Redesigning a nanobody against a ferritin-like protein

The target was a ferritin-like domain-containing protein from Clostridioides mangenotii: MYEEVYRNPIEQQNTINMIGESIISKEKHLQFFQWLIDHVMISELSPIPSLSLSQAKQVITLLEYIRDEELKHLVLLQNIYYRVTGSYSPLYEGVFYPPDNLVAGLENALMENLESVKKYRLIMNGLSSSSDRDTISSIISDELNHINLYNSLLTKFSNIDQITK

The starting nanobody, numbered sequentially along its chain: EVQLVESGGGLVQAGGSLRLSCAASGFIISTEMTTWYRQAPGKEREWVAAIFKSGRTDYADSVKGRFTISRDNSKNTVYLQMNSLKPEDTAVYYCNVLATGVGRKLRWYWGQGTQVTVSS

Computed backbone of the complex, before any changes:
Amino acid sequence: MYEEVYRNPIEQQNTINMIGESIISKEKHLQFFQWLIDHVMISELSPIPSLSLSQAKQVITLLEYIRDEELKHLVLLQNIYYRVTGSYSPLYEGVFYPPDNLVAGLENALMENLESVKKYRLIMNGLSSSSDRDTISSIISDELNHINLYNSLLTKFSNIDQITK
Amino acid sequence: EVQLVESGGGLVQAGGSLRLSCAASGFIISTEMTTWYRQAPGKEREWVAAIFKSGRTDYADSVKGRFTISRDNSKNTVYLQMNSLKPEDTAVYYCNVLATGVGRKLRWYWGQGTQVTVSS
């Protein structure tokens, strides 16, 4: 029975689609983290500012680390996409809408990060290149390490989750 | 608008050194991630090195320890210092920026490339 030959093209297309979805997710996360970096300082203009300059710098350093890691992952995923398809995935054309508040935005990003680990495992299983599989494995490791960074940010923002739009 | 211009390529003997420049105009280089790629004739484009917004750097295994990416913000330029060059480093080298444009949409910007040829 030749199910292997029949099913391989379908599995490759599913893997390509998941890489494309992951690229879009990284683009949206980049927009979110950059927005958040920009607005940590604006939140200090509220009637009850809660962060000292030193605390704000610590938060911005964490956010910049995560933003840089999202950029790294986006570039790595685009390189894999290019190697499999012969072209880069089109850039996301959607408009960024900031979340209603910081805590909700961070919680959503954490949830999406956890869901992405499952998707990366599926992508990894659909790739034939050992180098590309190693690249996806490194992204999975980074995502798992970033969970602690998200929890640290959520703890720091528990008293400023009232930032209005 | 945004432009990237590579320079500094040329012919060099194996074991030699070369420094590539990627001069940016239309944006501030330190606010974006800059990546070097290379492409040899008949081969796929290969990721080489990156410098992140924060100043952190990363390298492909094939160039680690030999290449150094750096940034001079006063000149709005990213450099790739290439030491201990090998014939397999022969390629056209491209700098690339994935930048957040107006409306927070990401866009790819590429330079036209600079040829590096390493002879034995």
């Amino acid at each position: 029975m030749y199910e292997e030959v029949y099913r391989n093209p379908i599995e490759q297309q599913n893997t390509i689609n998941m890489i494309g979805e992951s690229i879009i997710s990284k683009e949206k996360h980049l927009q979110f983290f950059q927005w958040l970096i920009d607005h940590v300082m604006i939140s200090e203009l509220s009637p009850i500012p809660s962060l000292s300059l030193s605390q704000a710098k610590q938060v911005i350093t964490l956010l910049e680390y995560i933003r840089d890691e999202e950029l790294k992952h986006l570039v790595l995923l685009q390189n894999i996409y290019y190697r499999v398809t012969g072209s880069y995935s089109p850039l996301y054309e959607g408009v960024f809408y900031p979340p209603d508040n910081l805590v909700a935005g961070l919680e959503n990003a954490l949830m999406e990060n956890l869901e992405s680990v499952k998707k990366y495992r599926l992508i990894m299983n659909g790739l034939s290149s050992s180098s590309d599989r190693d690249t996806i494995s490194s992204i999975i490791s980074d995502e798992l390490n970033h969970i602690n960074l998200y929890n640290s940010l959520l703890t720091k923002f528990s008293n400023i989750d009232q930032i209005t739009k | 608008e945004v432009q990237l211009v590579e320079s500094g390529g040329g012919l060099v003997q194996a074991g030699g050194s070369l420094r590539l420049s990627c001069a940016a105009s239309g944006f501030i280089i330190s606010t974006e991630m800059t990546t070097w790629y290379r492409q040899a004739p008949g081969k796929e484009r290969e990721w080489v090195a990156a410098i992140f917004k924060s100043g952190r750097t990363d390298y492909a295994d094939s160039v680690k320890g030999r290449f150094t990416i750096s940034r001079d913000n006063s000149k709005n330029t990213v450099y790739l210092q290439m030491n201990s060059l090998k014939p397999e480093d022969t390629a056209v080298y491209y700098c690339n920026v994935l930048a957040t444009g107006v409306g927070r949409k990401l866009r790819w910007y590429w330079g036209q490339g600079t040829q590096v040829t390493v002879s034995s």

All structures and binding effects described here were computed, not measured.

The first step combined K53V, R56I and D58G in CDR2 with R107I in CDR3. The binder's Lys53 lay against the target's like-charged Arg67, and Arg56 touched Tyr65 and formed a salt bridge with Glu69. Asp58 and Arg107 only grazed the target's Lys72 and Leu91, respectively. The mutant was predicted to bind far less avidly than the incumbent, the best design so far, and was dropped. No reliable complex emerged, so the lost salt bridge was only one suspect.

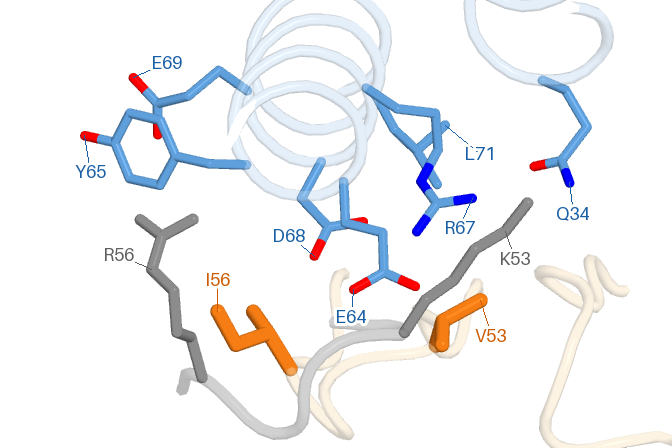
K53V and R56I near the target's Tyr65, Arg67 and Glu69, with old side chains gray, new ones orange and target residues blue. Only one of the repeated predictions is pictured each time, with dashes for its possible hydrogen bonds; the text follows the consensus of the predictions, so the two can differ.

The next step made F52D, S54G, L98F and R104S. Phe52 rested on the target's Asp68 and Lys72, Ser54 hydrogen-bonded to Asp68, Leu98 touched Leu74, and Arg104 paired with Asp38. The set was expected to weaken binding greatly and was discarded. The binder could not be placed with confidence, perhaps because four contacting residues changed at once and an acid was introduced beside the target's Asp68.

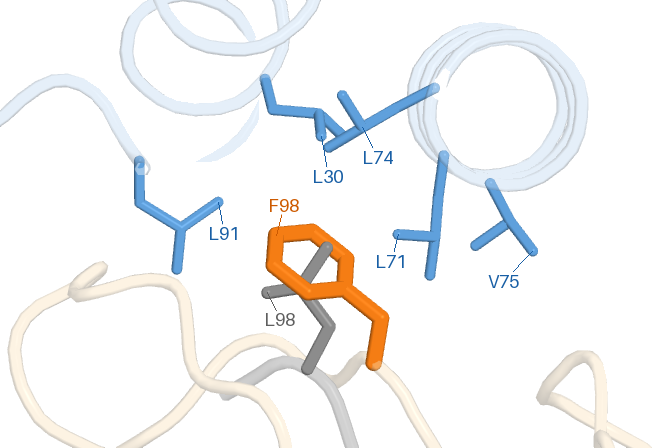
L98F beside the target's Leu71, Leu74 and Val75.

L98D and R107K followed, replacing the CDR3 residues that touched the target's Leu74 and brushed its Leu91. The pair lowered predicted affinity and was not kept. Neither new residue held a lasting contact, although the binder's Trp110 gained a hydrogen bond to the target's Tyr88. A carboxylate probably suited that leucine-rich surface poorly.

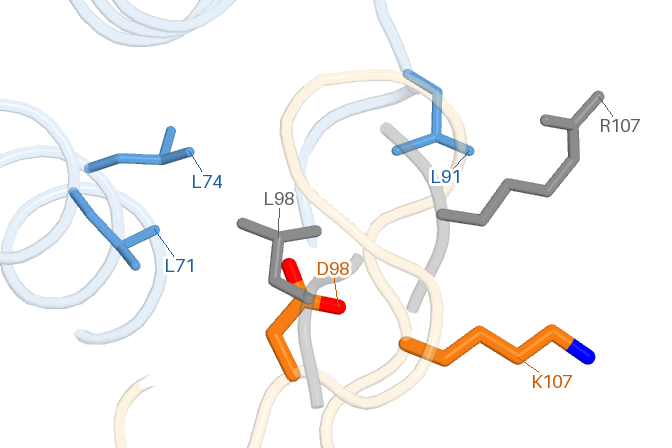
L98D and R107K with the target's Leu71, Leu74 and Leu91.

Then came M33G and K105Y. Met33 in CDR1 lay across the target's Leu71, Lys72 and Val75, while Lys105 had no consistent partner. With both replacements, the complex was predicted to be much less stable, so the incumbent stayed. No dependable pose was found. Glycine may have left a hole over the hydrophobic patch, though its effect could not be separated from the tyrosine's.

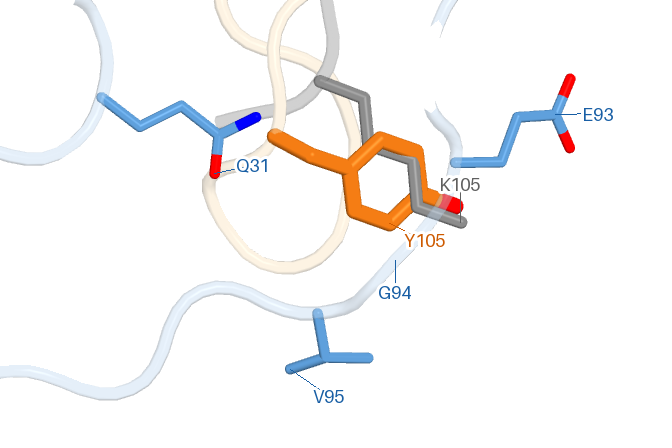
K105Y near the target's Gln31, Glu93, Gly94 and Val95.

Another step joined K53N, D58K, L98S and L106S. Lys53 met the target's Arg67, Asp58 skimmed Lys72, Leu98 touched Leu74, and Leu106 sat against Glu27 and Leu91. The change hurt modelled binding badly and was set aside. Its docking was uncertain, but trading two leucines for small polar serines plausibly removed useful nonpolar contact.

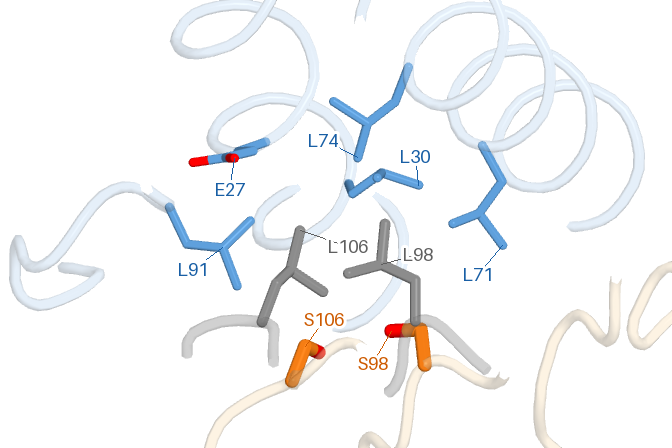
L106S and L98S, laid onto the earlier pose, near the target's Glu27, Leu74 and Leu91.

R56S, made alone, replaced the arginine that engaged the target's Tyr65 and Glu69. The target was predicted to find this nanobody a looser partner, and Arg56 stayed. Ser56 hydrogen-bonded to the target's Asp68, and the binder's Lys105 reached the target's Glu93. These gains apparently could not match a long, positive side chain on this acidic stretch of helix.

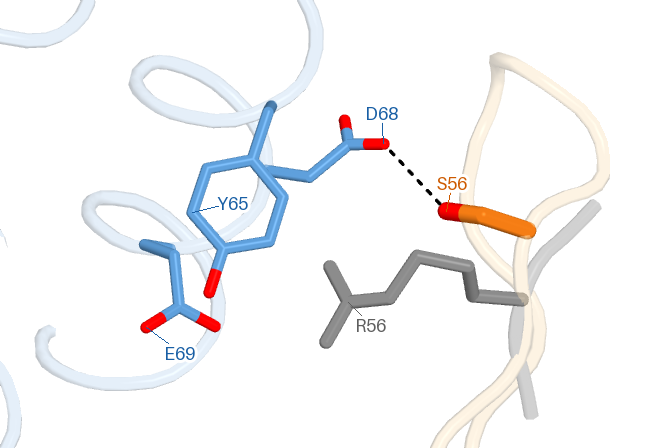
R56S beside the target's Tyr65, Asp68 and Glu69.

F52Q, L98V, R104K and R107Y came next. The old residues touched, in order, the target's Asp68 and Lys72, Leu74, Asp38 and, faintly, Leu91. This mutant was expected to bind less avidly than the incumbent and was dropped. Gln52 hydrogen-bonded to the backbone of the target's Asp68 but left Lys72, and Val98 moved to Leu71 and Val75. Lys104 only brushed the target's Gln31, and Tyr107 found no steady partner. Losing the aromatic ring or the Asp38 salt bridge could each have contributed.

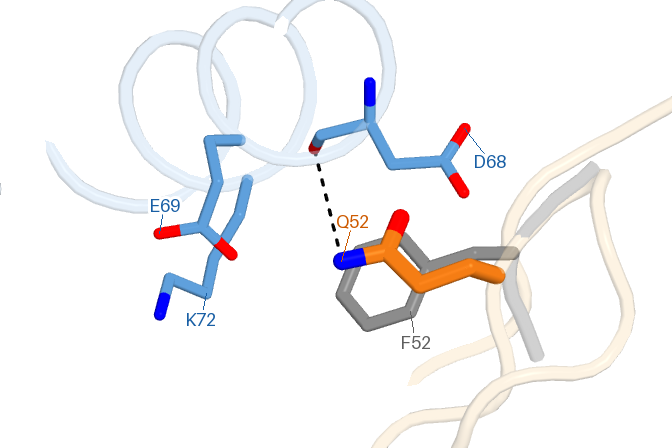
F52Q with the target's Asp68, Glu69 and Lys72.

The following step paired F52Y with R107H, replacing the ring on the target's Asp68 and Lys72 and the arginine at the edge of its Leu91. The pair was expected to improve binding and became the incumbent. Tyr52 kept both contacts, while His107 made no stable one. A hydroxyl-bearing ring might suit those charged neighbors, but the contacts did not explain the gain.

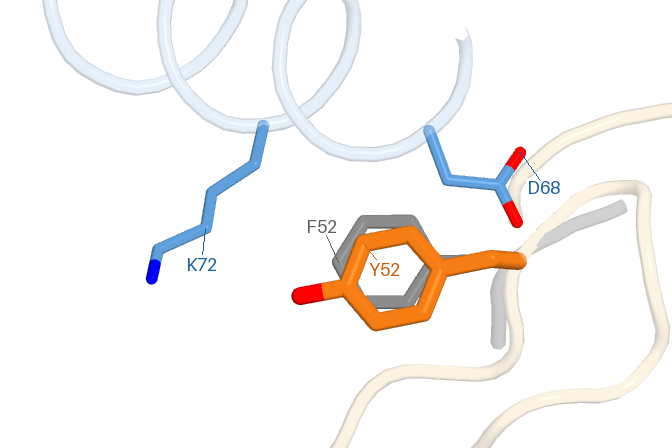
F52Y against the target's Asp68 and Lys72.

K53S, S54T, R104Y and W108Y were tried on that design. Here Lys53 touched the target's Arg67 and Leu71, Ser54 bonded to Asp68, Arg104 merely grazed Gln31 and Gln34, and Trp108 covered Val75, Gln78 and Tyr88. The set raised predicted affinity, and all four were carried forward.

Tyr104 settled against the target's Gln31, Gln34, Trp35, Asp38 and Phe96, hydrogen-bonding to Asp38 and, through its backbone, to Gln31. Ser53 bonded to the target's Arg67, removing a pairing of like charges. Thr54 kept the bond to the target's Asp68 and added Glu64, while Tyr108 shifted to Leu91. Elsewhere, the binder's Glu44, Trp47 and Tyr52 picked up the target's Tyr82, Val75 and Leu71, while Tyr37 and Leu98 let go of Asn79 and Leu74. The broad fit of Tyr104 looked important, but this step alone could not assign credit.

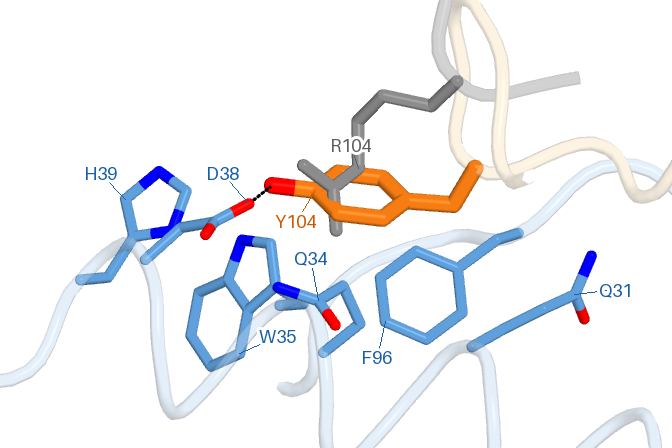
R104Y among the target's Gln31, Gln34, Trp35, Asp38 and Phe96, with the old binder laid onto the new pose.

Y104R then reversed just one of those replacements, at the tyrosine spanning the target's Gln31, Gln34, Trp35, Asp38 and Phe96. The resulting complex was computed to be far less stable, so the tyrosine remained. Arg104 made only glancing contact with the target's Gln31 and Phe96. The binder's Trp47 also lost the target's Val75, though Leu98 gained Leu71. This isolated position 104, where a rigid ring with a hydrogen-bonding tip seemed to fit much better than a flexible cation.

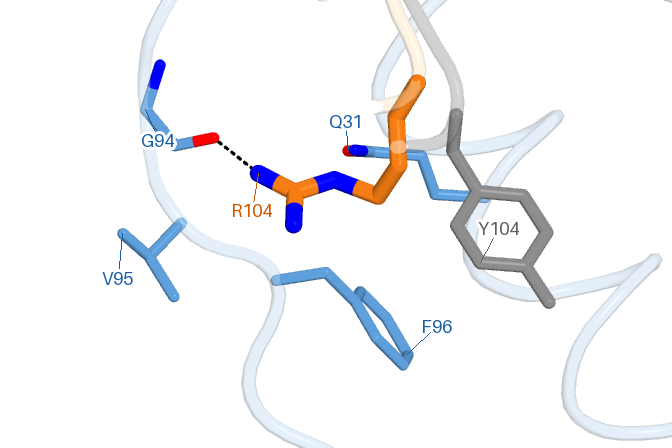
Y104R near the target's Gln31 and Phe96, with the old binder laid onto the new pose.

L106P replaced the CDR3 leucine lying on the target's Glu27 and Leu91. The change hurt predicted binding and was not adopted. Pro106 kept the target's Glu27 but exchanged Leu91 for Leu30. The binder's framework gained contacts with the target's Asn79 and Arg83 and lost others with Val75 and Tyr82, while Tyr104 packed less against Asp38. Proline's shorter reach and constrained backbone may have unsettled the loop.

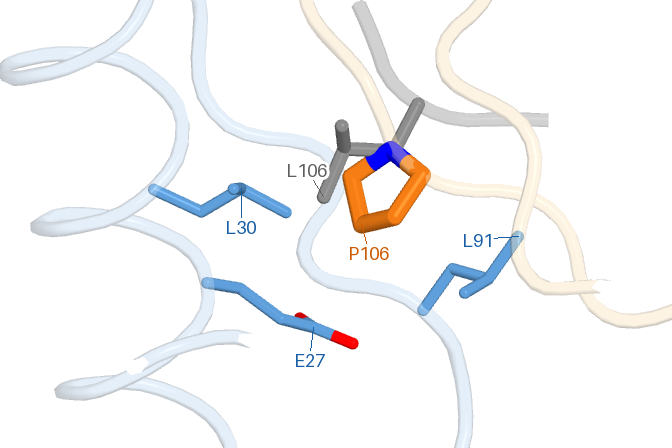
L106P beside the target's Glu27, Leu30 and Leu91.

G103N, Y104R, L106E and Y108F altered CDR3 together. Gly103 skimmed the target's Phe96, Tyr104 occupied its site around Trp35 and Asp38, Leu106 touched Glu27 and Leu91, and Tyr108 also met Leu91. The target was expected to find this variant a far looser partner, and it was discarded. The pose shifted, with Asn103 and Arg104 holding no steady contact and Glu106 hardly reaching the target's Leu91. Phe108 moved onto the target's Val75, Gln78 and Tyr88, and Ser53 lost its bond to Arg67. Since Y104R alone had been so costly, it was the likeliest contributor.

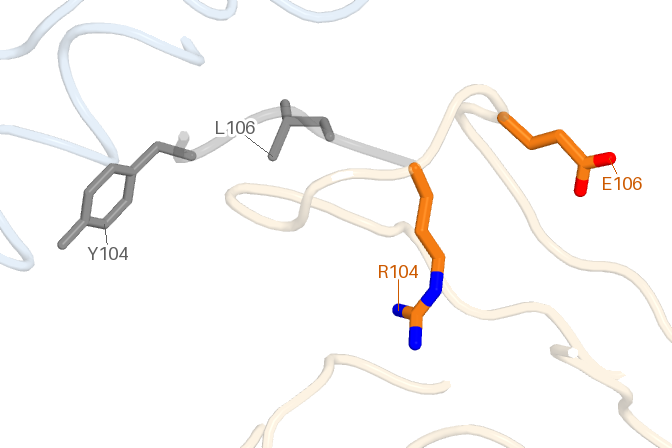
Y104R and L106E, with the old binder laid onto the new pose and no target residue close enough to draw.

M33F changed the CDR1 methionine, which by then rested on the target's Leu71 and Val75. The mutant was predicted to bind more avidly than the incumbent and took its place. Phe33 touched the same pair, perhaps covering it more fully with a broad, rigid ring. The binder's Glu44 and Trp47 added the target's Arg83 and Leu76, and Arg56 traded packing on Tyr65 for Asp68.

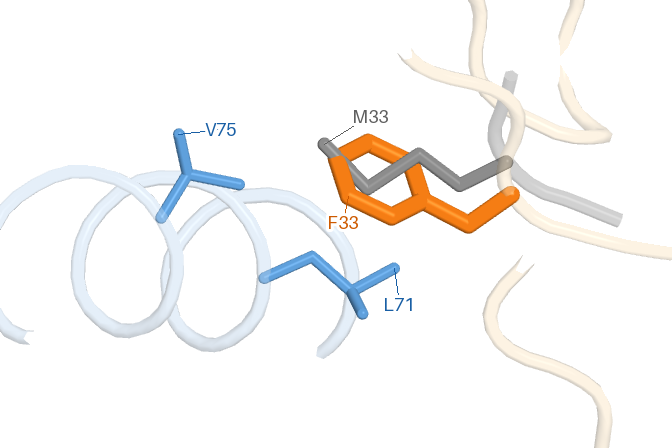
M33F over the target's Leu71 and Val75.

F33L and S53K replaced that phenylalanine on the target's Leu71 and Val75 and the serine bonded to its Arg67. Together they were expected to leave binding about as it was, so the incumbent held. Leu33 reached only the target's Leu71. Lys53 brought a positive charge back beside the target's Arg67, but also packed against it and Leu71 and hydrogen-bonded to Gln34. Gains and losses may have canceled.

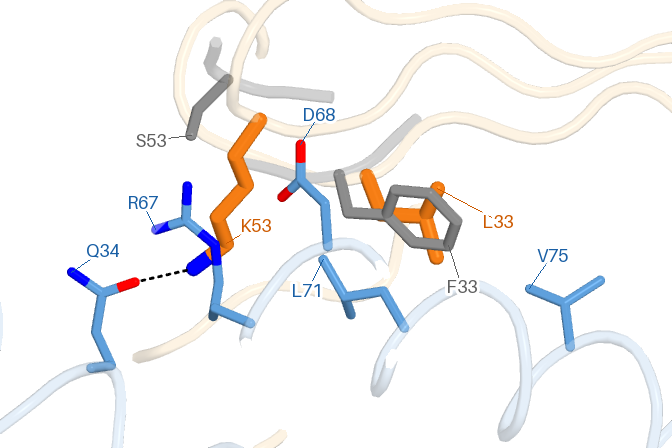
S53K and F33L with the target's Gln34, Arg67, Leu71 and Val75.

Y52K, D58S, T100Y and L106D were then combined. Tyr52 lay on the target's Asp68 and Leu71, Asp58 and Thr100 brushed Lys72 and Gln34, and Leu106 met Glu27, Gln31 and Leu91. The set sharply lowered predicted affinity and was dropped. No trustworthy pose resulted. Possible causes included losing the ring at 52 and placing an acid near the target's Glu27.

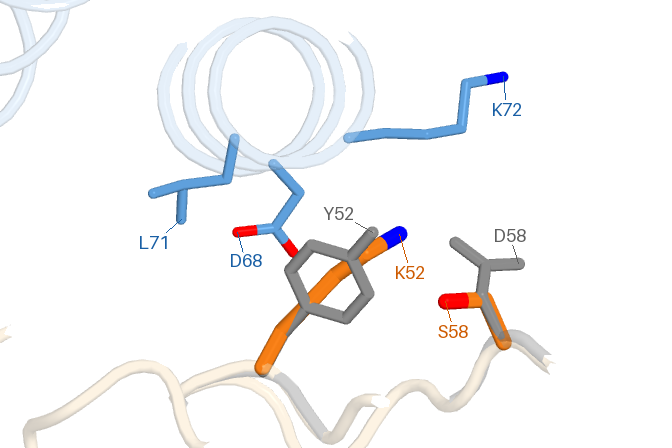
Y52K and D58S, laid onto the earlier pose, near the target's Asp68, Leu71 and Lys72.

The best design overall carried M33F, F52Y, K53S, S54T, R104Y, R107H and W108Y. It had a confidently modelled interface and was predicted to bind far better than the start.

Its sequence was: EVQLVESGGGLVQAGGSLRLSCAASGFIISTEFTTWYRQAPGKEREWVAAIYSTGRTDYADSVKGRFTISRDNSKNTVYLQMNSLKPEDTAVYYCNVLATGVGYKLHYYWGQGTQVTVSS

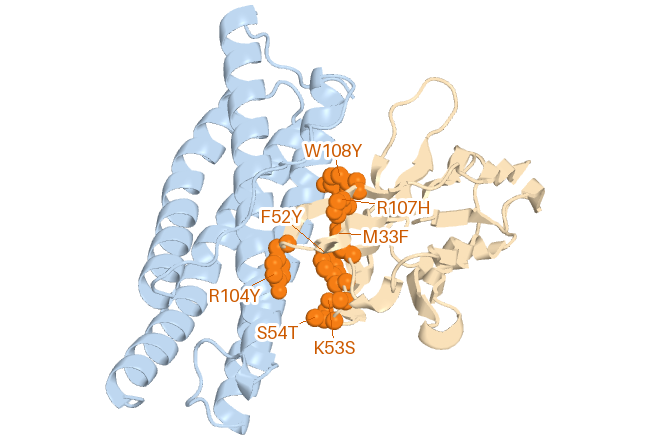
The final complex, with the target pale blue, the binder pale orange and side chains that differ from the start as orange spheres.

The predictions favored, most clearly, tyrosine at binder position 104, covering the target's Gln31, Gln34, Trp35 and Phe96 and bonding to Asp38. They also favored a large hydrophobic side chain at 33 over the target's Leu71 and Val75, leucine at 106 against Glu27 and Leu91, and arginine at 56 paired with Glu69. Less certain, because they arrived in groups, were tyrosine at 52 on the target's Asp68 and Leu71, small hydroxyl residues at 53 and 54 bonding to Arg67 and Asp68, and tyrosine at 108 on Leu91. The binder's unchanged framework residues Glu44, Arg45, Trp47 and Trp110 completed the interface along the target's surface from Val75 to Tyr88.

The predictions argued against arginine at 104, serine at 56 and proline at 106. Glycine at 33, nonaromatic residues at 52, and serine or acids at 98 or 106 also looked worth avoiding, although they were only tried alongside other replacements.